A binder for a surface that mixes aliphatic and aromatic side chains with acids and bases has to cover the nonpolar groups without leaving charges stranded away from water. This was the problem posed by a site formed of helices and loops on the target, Pathogenicity locus, of which the sequence below may be a single domain. The binder was a 116-residue nanobody.

Target sequence: MKDALLDLGYERVGDLRGADPEKMYADLCRQRKAAVDRCVLYVFRCAVYFASQTVHDPELLKWWRWKDKPAREASE

Starting nanobody: QVQLQESGGGLVQAGGSLRLSCAASGNSFEDLSLGWYRQAPGKEREFVAGILLDLTLYADSVKGRFTISRDNAKNTVYLQMNSLKPEDTAVYYCAAASEDDDDDYWGQGTQVTVSS

Backbone model:
Amino acid sequence: MKDALLDLGYERVGDLRGADPEKMYADLCRQRKAAVDRCVLYVFRCAVYFASQTVHDPELLKWWRWKDKPAREASE
Amino acid sequence: QVQLQESGGGLVQAGGSLRLSCAASGNSFEDLSLGWYRQAPGKEREFVAGILLDLTLYADSVKGRFTISRDNAKNTVYLQMNSLKPEDTAVYYCAAASEDDDDDYWGQGTQVTVSS
Repeated sequence: MKDALLDLGYERVGDLRGADPEKMYADLCRQRKAAVDRCVLYVFRCAVYFASQTVHDPELLKWWRWKDKPAREASE
Repeated sequence: QVQLQESGGGLVQAGGSLRLSCAASGNSFEDLSLGWYRQAPGKEREFVAGILLDLTLYADSVKGRFTISRDNAKNTVYLQMNSLKPEDTAVYYCAAASEDDDDDYWGQGTQVTVSS
């Protein structure tokens, strides 16, 4: 995960504010010329949520809750 | 089931350091989402630090001062707290959650008091 963020040009989680986790995942797969484990996408969704909010819902800090992207996530 | 036990809290002067430990008993420690929360008197419990797979997250108020880590061989998560400030005074809770279980697990809490 840390290596994946560095490969995309992010030095820390805070740099993810405003980022698009779907684009991050697609770019990573393109860089590695392979399909990356889907768990990486779920962690990207969680980390962008974390970086974009001041107050955090503990349930949304569980990366596996991001396997299905509900409409609420799209508004963030 | 997972049981969590915190240790390492206490009184410390501002600028000092403490290392909190959270020992987990039970199976499946390696699959847990692990973190530290804290609650000051009259406030809601707030997130301090957490580990998602191998990615560490920190609340803005503690970035650069606190470090979360885990030792899977010892089933233990640590919080190294440096450059402590009076506003870090709180009860610190270890928390765990797993994909396979709807329940969150919490320790009993350990008091950290930072005097000026």

Every structure and every effect on binding described here was computed, and none was measured. Numbering runs sequentially along each chain, without an antibody scheme. All mutations were in the nanobody, and each mutant was built from and compared with the parent, the best design up to that point.

The first mutant was L53F/D102A. Leu53 in CDR2 lay against the target's Val43 and Trp63, while Asp102 in CDR3 had no consistent partner. Per the model, the pair probably boosted affinity, and the mutant became the parent. Phe53 kept both contacts and reached target Met1, and binder residues 54 and 55 picked up target Lys2. The larger ring may have covered more nonpolar surface, although neither mutation was tested alone.

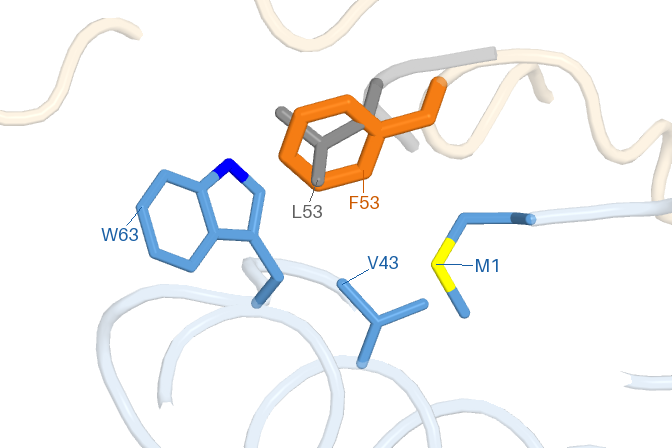
L53F beside target Met1, Val43 and Trp63, with the old side chain gray, the new one orange and target residues blue. Throughout, dashed lines are the polar contacts of just the one model drawn; only those that persist from model to model count as bonds in the text.

L52W/D104E changed a CDR2 leucine that touched target Val43, Cys46 and Trp63, and a CDR3 aspartate that paired with target Lys62 but sat near Glu59. It was a large predicted loss for binding and was discarded. The nanobody could no longer be placed reliably. An indole may have been too bulky at position 52, and glutamate preserved the negative charge at 104.

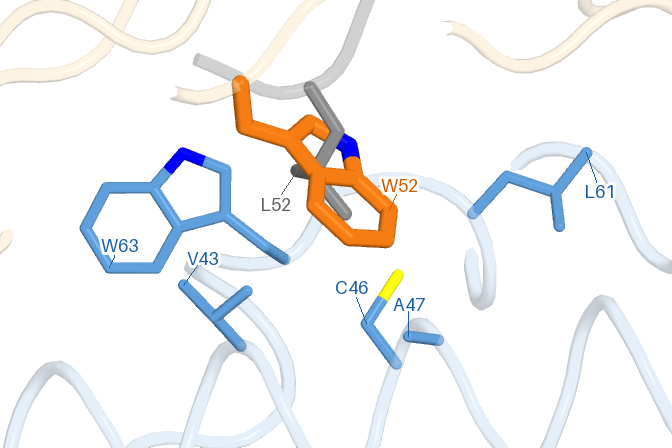
L52W among target Val43, Cys46, Leu61 and Trp63.

E99R/D104S replaced two CDR3 acids. Glu99 rested on target Trp64 and formed a salt bridge with Lys67, and Asp104 still lay near target Lys62 and Glu59. The model indicated a much stronger interface, and both mutations were carried forward. Arg99 stayed on Trp64, and Ser104 met target Pro58. The pose shifted, so that binder Ser33 and Tyr37 hydrogen-bonded to the target backbone at Leu61 and Asp57, respectively, while binder Phe47 left target Phe50 and Leu61. Relief of repulsion near Glu59 and the new hydrogen bonds plausibly outweighed the lost salt bridges.

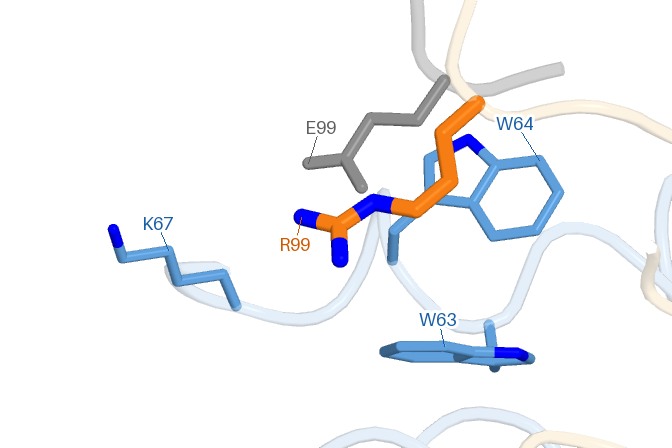
E99R near target Trp63, Trp64 and Lys67.

In L55Y/R99M, the outgoing Leu55 of CDR2 occupied a patch of target Ala4, Leu5, Val40, Val43 and Phe44, and Arg99 lay on target Trp64. Predicted affinity fell sharply, and the parent was retained. With no dependable pose to inspect, crowding by tyrosine and loss of the arginine were both possible causes.

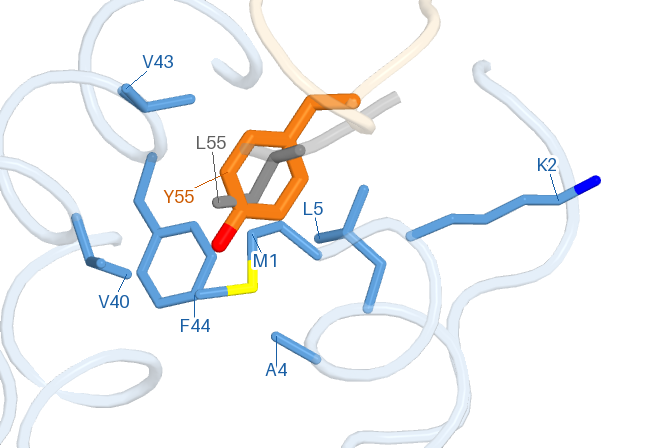
L55Y with target Ala4, Leu5, Val40, Val43 and Phe44.

S33L/L52I/F53E spanned CDR1 and CDR2. Ser33 hydrogen-bonded to the backbone of target Leu61, Leu52 touched target Val43, Leu60, Leu61 and Trp63, and Phe53 covered target Asp37, Cys39, Val40 and Trp63. The combination was a heavy computed loss for binding and was dropped. No clear binding mode emerged. The mutant had removed a hydroxyl, moved a branch point and introduced an acid where a ring had met Asp37, any of which could have been costly.

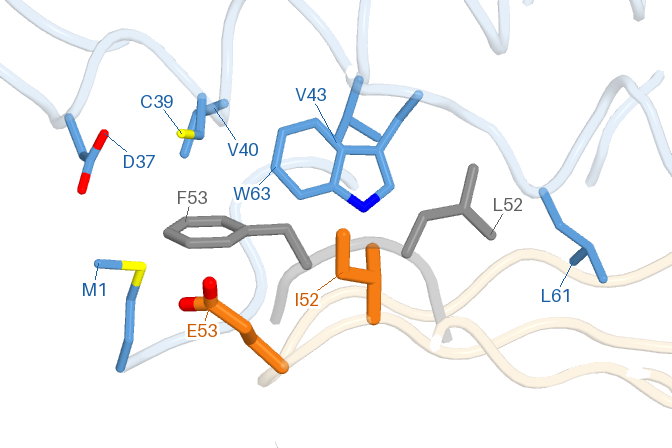
L52I and F53E overlaid on the parent's pose, with target Asp37, Val40, Val43 and Trp63.

L52Y/S98T altered the same leucine along with CDR3 Ser98, which only grazed target Trp64. According to the model, it greatly weakened the interface, and the parent stood. The placement of the nanobody was uncertain, as it had been with tryptophan, suggesting little room for a ring at position 52.

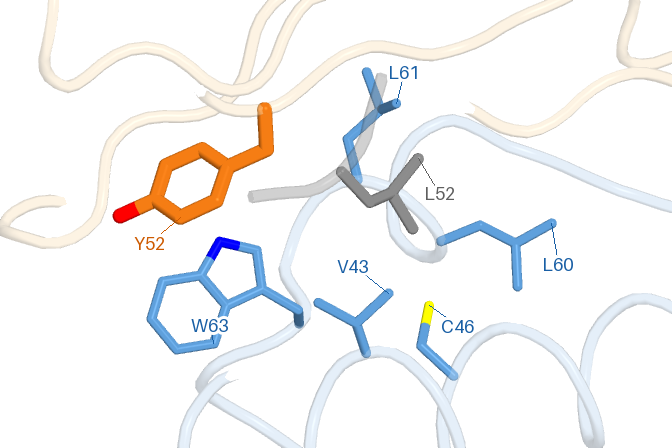
L52Y among target Val43, Cys46, Leu60, Leu61 and Trp63.

L55V/S104R shortened the leucine in the nonpolar patch and replaced the serine beside target Pro58. Per the model, it probably did not alter affinity, and the parent was kept. Val55 held target Leu5, Val40 and Val43 but lost Ala4 and Phe44, while Arg104 retained Pro58 and formed a salt bridge with target Glu59. Either both changes mattered little, or the ion pair offset the reduced packing.

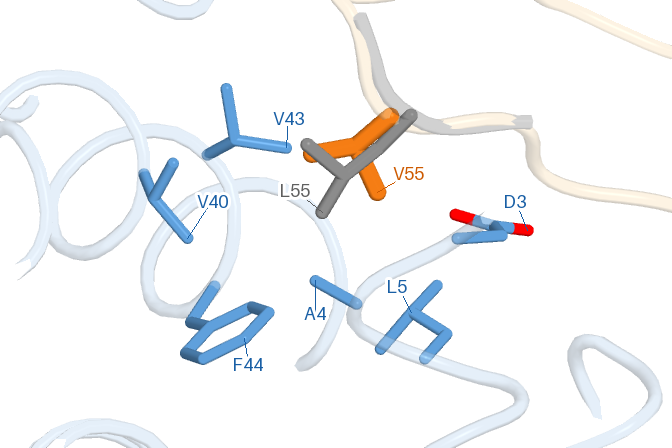
L55V with target Ala4, Leu5, Val40, Val43 and Phe44.

L55F/L57M changed the patch leucine and a nearby CDR2 leucine that touched target Val13. It was a large predicted loss for binding and was set aside. Phe55 lacked the contacts with target Leu5 and Phe44, although Met57 added target Ala47. Elsewhere, binder Asp60 lost its hydrogen bond to the Val13 backbone, and binder Leu52 and Phe53 lost some packing, as though the new side chains had nudged CDR2 out of place.

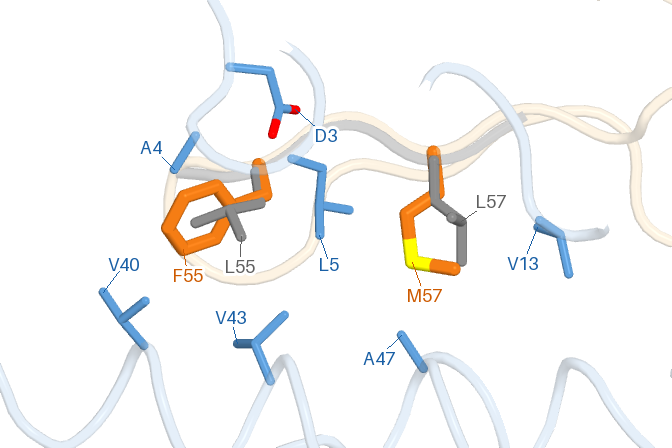
L55F and L57M near target Ala4, Val13, Val40, Val43 and Ala47.

L57T/A59L replaced the leucine on target Val13 and a CDR2 alanine at the fringe of target Arg12 and Val13. The modelled interface was much weaker, so the parent remained. No trustworthy pose was found. Threonine may have offered too little nonpolar surface, or leucine may not have fitted at position 59.

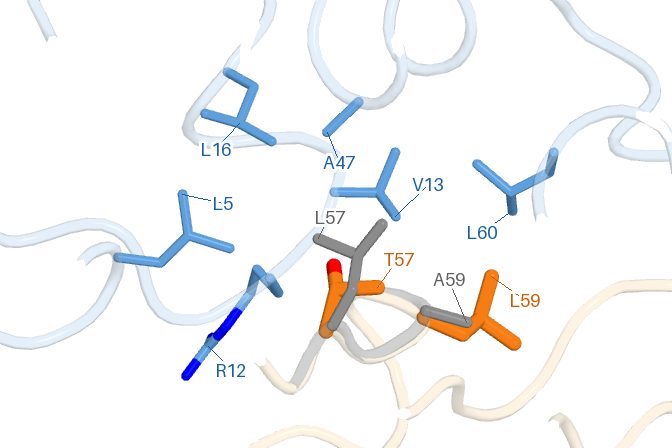
L57T and A59L overlaid on the parent's pose, with target Arg12, Val13 and Leu16.

D54E/L55F/S98E combined a change at the patch leucine with changes at two marginal contacts, Asp54 near target Met1 and Asp3, and Ser98 near target Trp64. Per the model, it probably lowered affinity, and it was not kept. Both glutamates stayed peripheral. Phe55 touched the whole patch and Asp3, yet binder Leu57 and Asp60 both lost their hold on target Val13. The ring may have gained its contacts at its neighbors' expense.

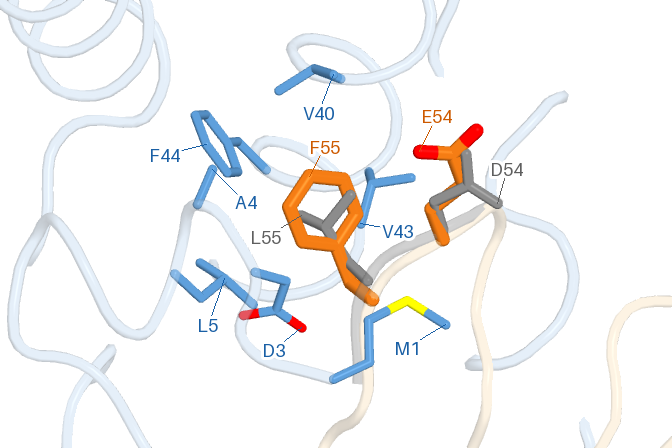
L55F and D54E with target Met1, Asp3, Leu5, Val43 and Phe44.

L34I/L55P involved a CDR1 leucine that brushed target Leu61 and, again, the patch leucine. It was a computed loss for binding, leaving the parent in place. Ile34 remained marginal, and Pro55 reached only target Leu5 and Val43. Reduced packing, or the backbone constraint of proline, could have been responsible.

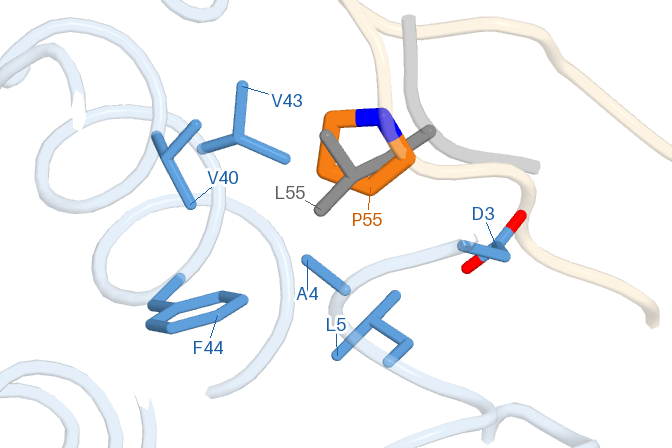
L55P beside target Ala4, Leu5, Val40 and Val43.

F53M/L55D/A102D replaced the ring on target Asp37, Cys39, Val40 and Trp63, the patch leucine, and an alanine whose backbone hydrogen-bonded to target Lys62. The model indicated a stronger interface, and this mutant became the parent. Met53 exchanged Asp37 for target Val43. Asp55 still touched target Ala4, Leu5 and Val43 and hydrogen-bonded to the Ala4 backbone, despite the like charge of nearby Asp3. Asp102, idle in the starting pose, kept the Lys62 bond and added a hydrogen bond to target Trp64 and a salt bridge with Arg65. Binder Tyr58 also gained a main-chain hydrogen bond with target Glu11. These polar contacts probably repaid the loss of leucine, though no single mutation could be credited.

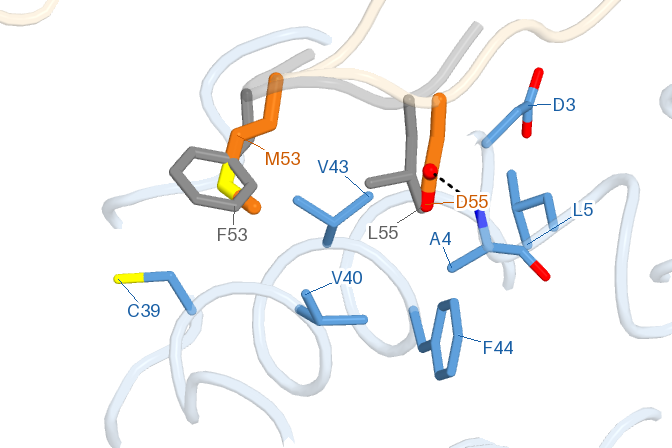
L55D and F53M with target Asp3, Ala4, Cys39, Val40 and Val43.

In T56W/R99W/D103Q, Thr56 of CDR2 had hydrogen-bonded to target Asp3 through both backbone and side chain, Arg99 lay on target Trp63 and Trp64, and Asp103 skimmed target Lys62. Predicted affinity dropped steeply, and the mutant was rejected. Trp99 and Gln103 kept the earlier contacts, but Trp56 merely leaned on Asp3. Losing those hydrogen bonds was a likely cost, even though binder Asp55 gained one to target Leu5.

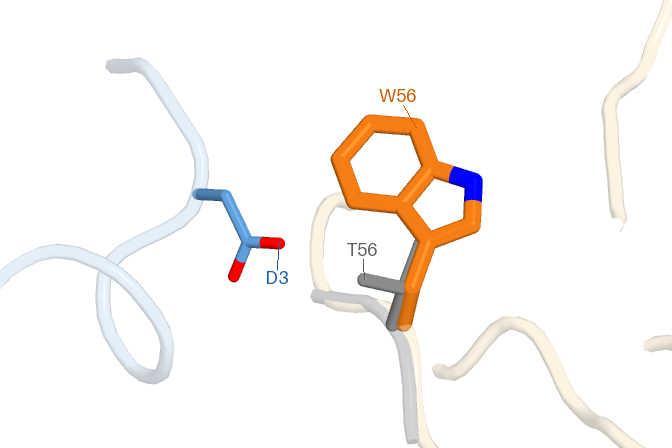
T56W beside target Asp3.

L52H/A97L/S104R changed Leu52, now against target Val43, Cys46, Leu61 and Trp63; CDR3 Ala97, against target Leu61, Lys62 and Trp64; and Ser104, now at the edge of the interface. It was a severe predicted loss for binding and was not retained. The complex had no well-defined arrangement. Since Arg104 had appeared in a neutral mutant, suspicion fell on a polar ring at 52 or extra bulk at 97.

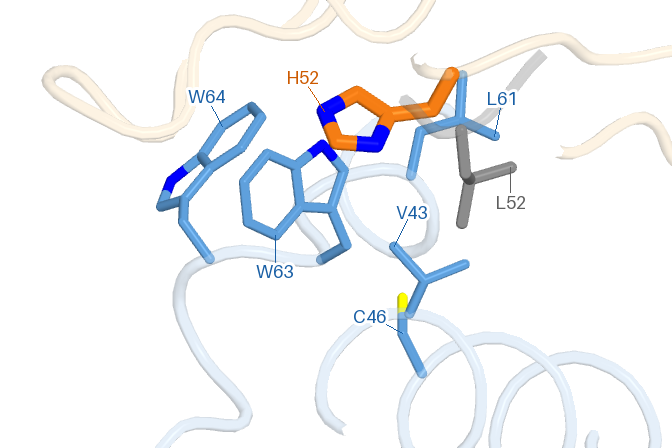
L52H overlaid on the parent's pose, with target Val43, Cys46, Leu61 and Trp63.

L52F/T56S/A97G altered the same leucine and alanine, together with the threonine bonded to target Asp3. The model showed a greatly weakened interface, and the parent was unchanged. Again no reliable pose resulted. Phenylalanine may have crowded position 52, while the other mutations each removed a methyl group that could have supported packing or loop shape.

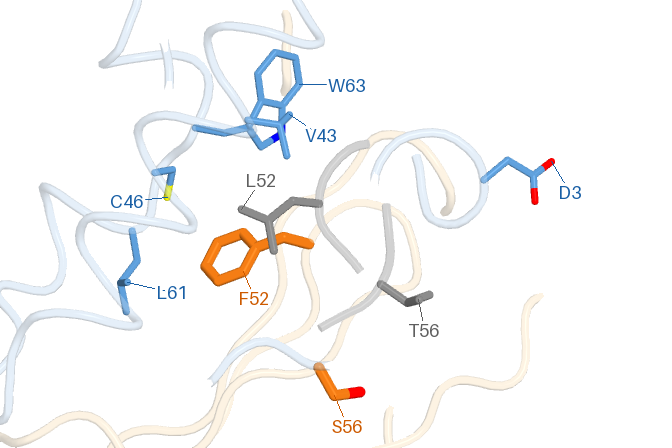
L52F and T56S with target Asp3, Val43, Cys46, Leu61 and Trp63.

R99G/S104G removed the side chain lying on target Trp63 and Trp64, and another that lightly met target Pro58, Glu59 and Lys62. Per the model, it probably lowered affinity by a wide margin, and it was discarded. Gly99 scarcely reached Trp64, Gly104 only grazed Glu59, and binder Asp102 lost its hydrogen bond to Trp64. Uncovered indoles and a more flexible CDR3 were plausible causes.

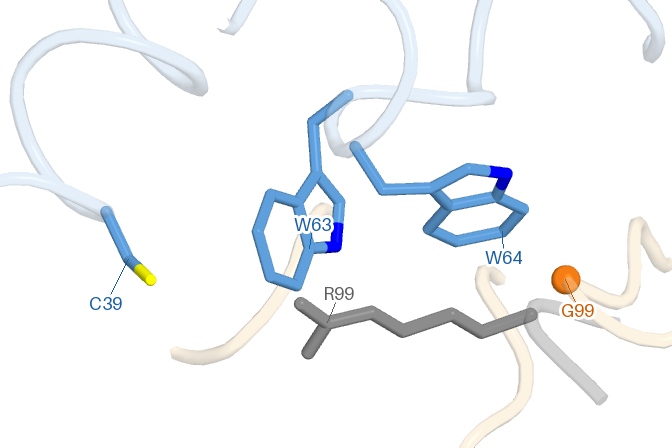
R99G near target Cys39, Trp63 and Trp64.

G35R/L57F/D103E replaced a CDR1 glycine in slight contact with target Leu61, the leucine now set against target Arg12, Val13, Leu16 and Phe50, and the aspartate near target Lys62. It was a large computed loss for binding, and the parent was kept. The nanobody found no settled position, perhaps because arginine or phenylalanine demanded more room than the interface offered.

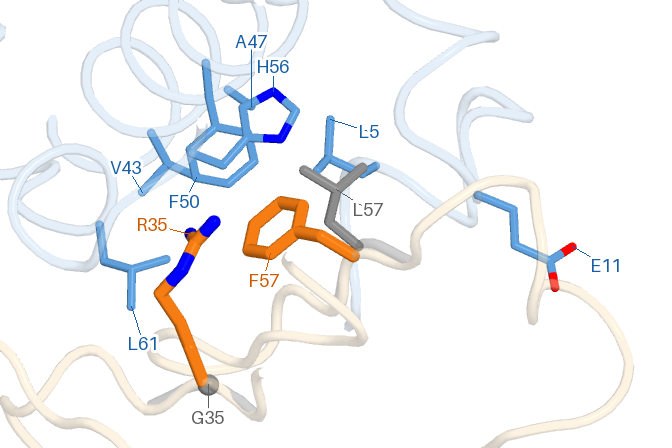
L57F and G35R overlaid on the parent's pose, with target Ala47, Phe50, His56 and Leu61.

The best design was therefore the one produced by F53M/L55D/A102D. It differed from the start by L53M/L55D/E99R/D104S, position 102 having returned to aspartate. It was predicted to bind far better than the starting nanobody, through a confidently modelled interface.

Final nanobody: QVQLQESGGGLVQAGGSLRLSCAASGNSFEDLSLGWYRQAPGKEREFVAGILMDDTLYADSVKGRFTISRDNAKNTVYLQMNSLKPEDTAVYYCAAASRDDDDSYWGQGTQVTVSS

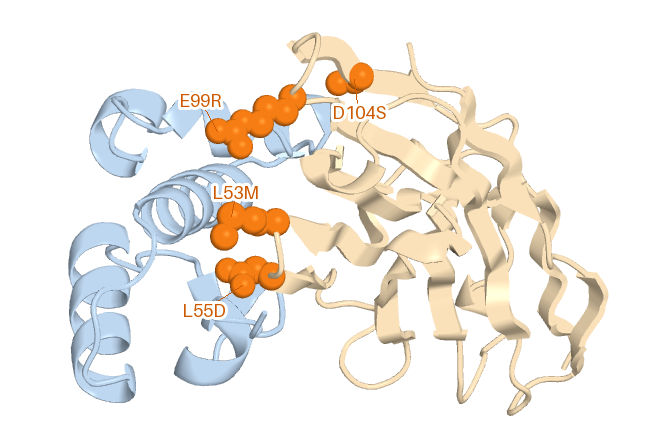
The final complex, with the target pale blue, the nanobody pale orange and side chains that differ from the start as orange spheres.

The predictions favored a binder whose CDR2 laid medium-sized nonpolar side chains on the target: Leu52 and Met53 around target Val43 and Trp63, and Leu57 against target Val13, Leu16 and Phe50. Polar contacts flanked them, from Asp55 to the target's Ala4 backbone, Thr56 to target Asp3, the Tyr58 backbone to target Glu11 and Val13, and Asp60 to target Arg12. Binder Ser33 and Tyr37 held the target backbone at Leu61 and Asp57. In CDR3, the predictions favored a small Ala97, a long Arg99 across target Trp63 and Trp64, an aspartate at 102 to meet target Arg65, and a nonacidic residue such as serine at 104, near target Glu59.

They disfavored mutants that replaced Leu52 or Leu57, put an aromatic ring or proline at 55, or gave up Thr56 or Arg99. Because every mutant carried several mutations, each of these preferences remained an inference from combinations.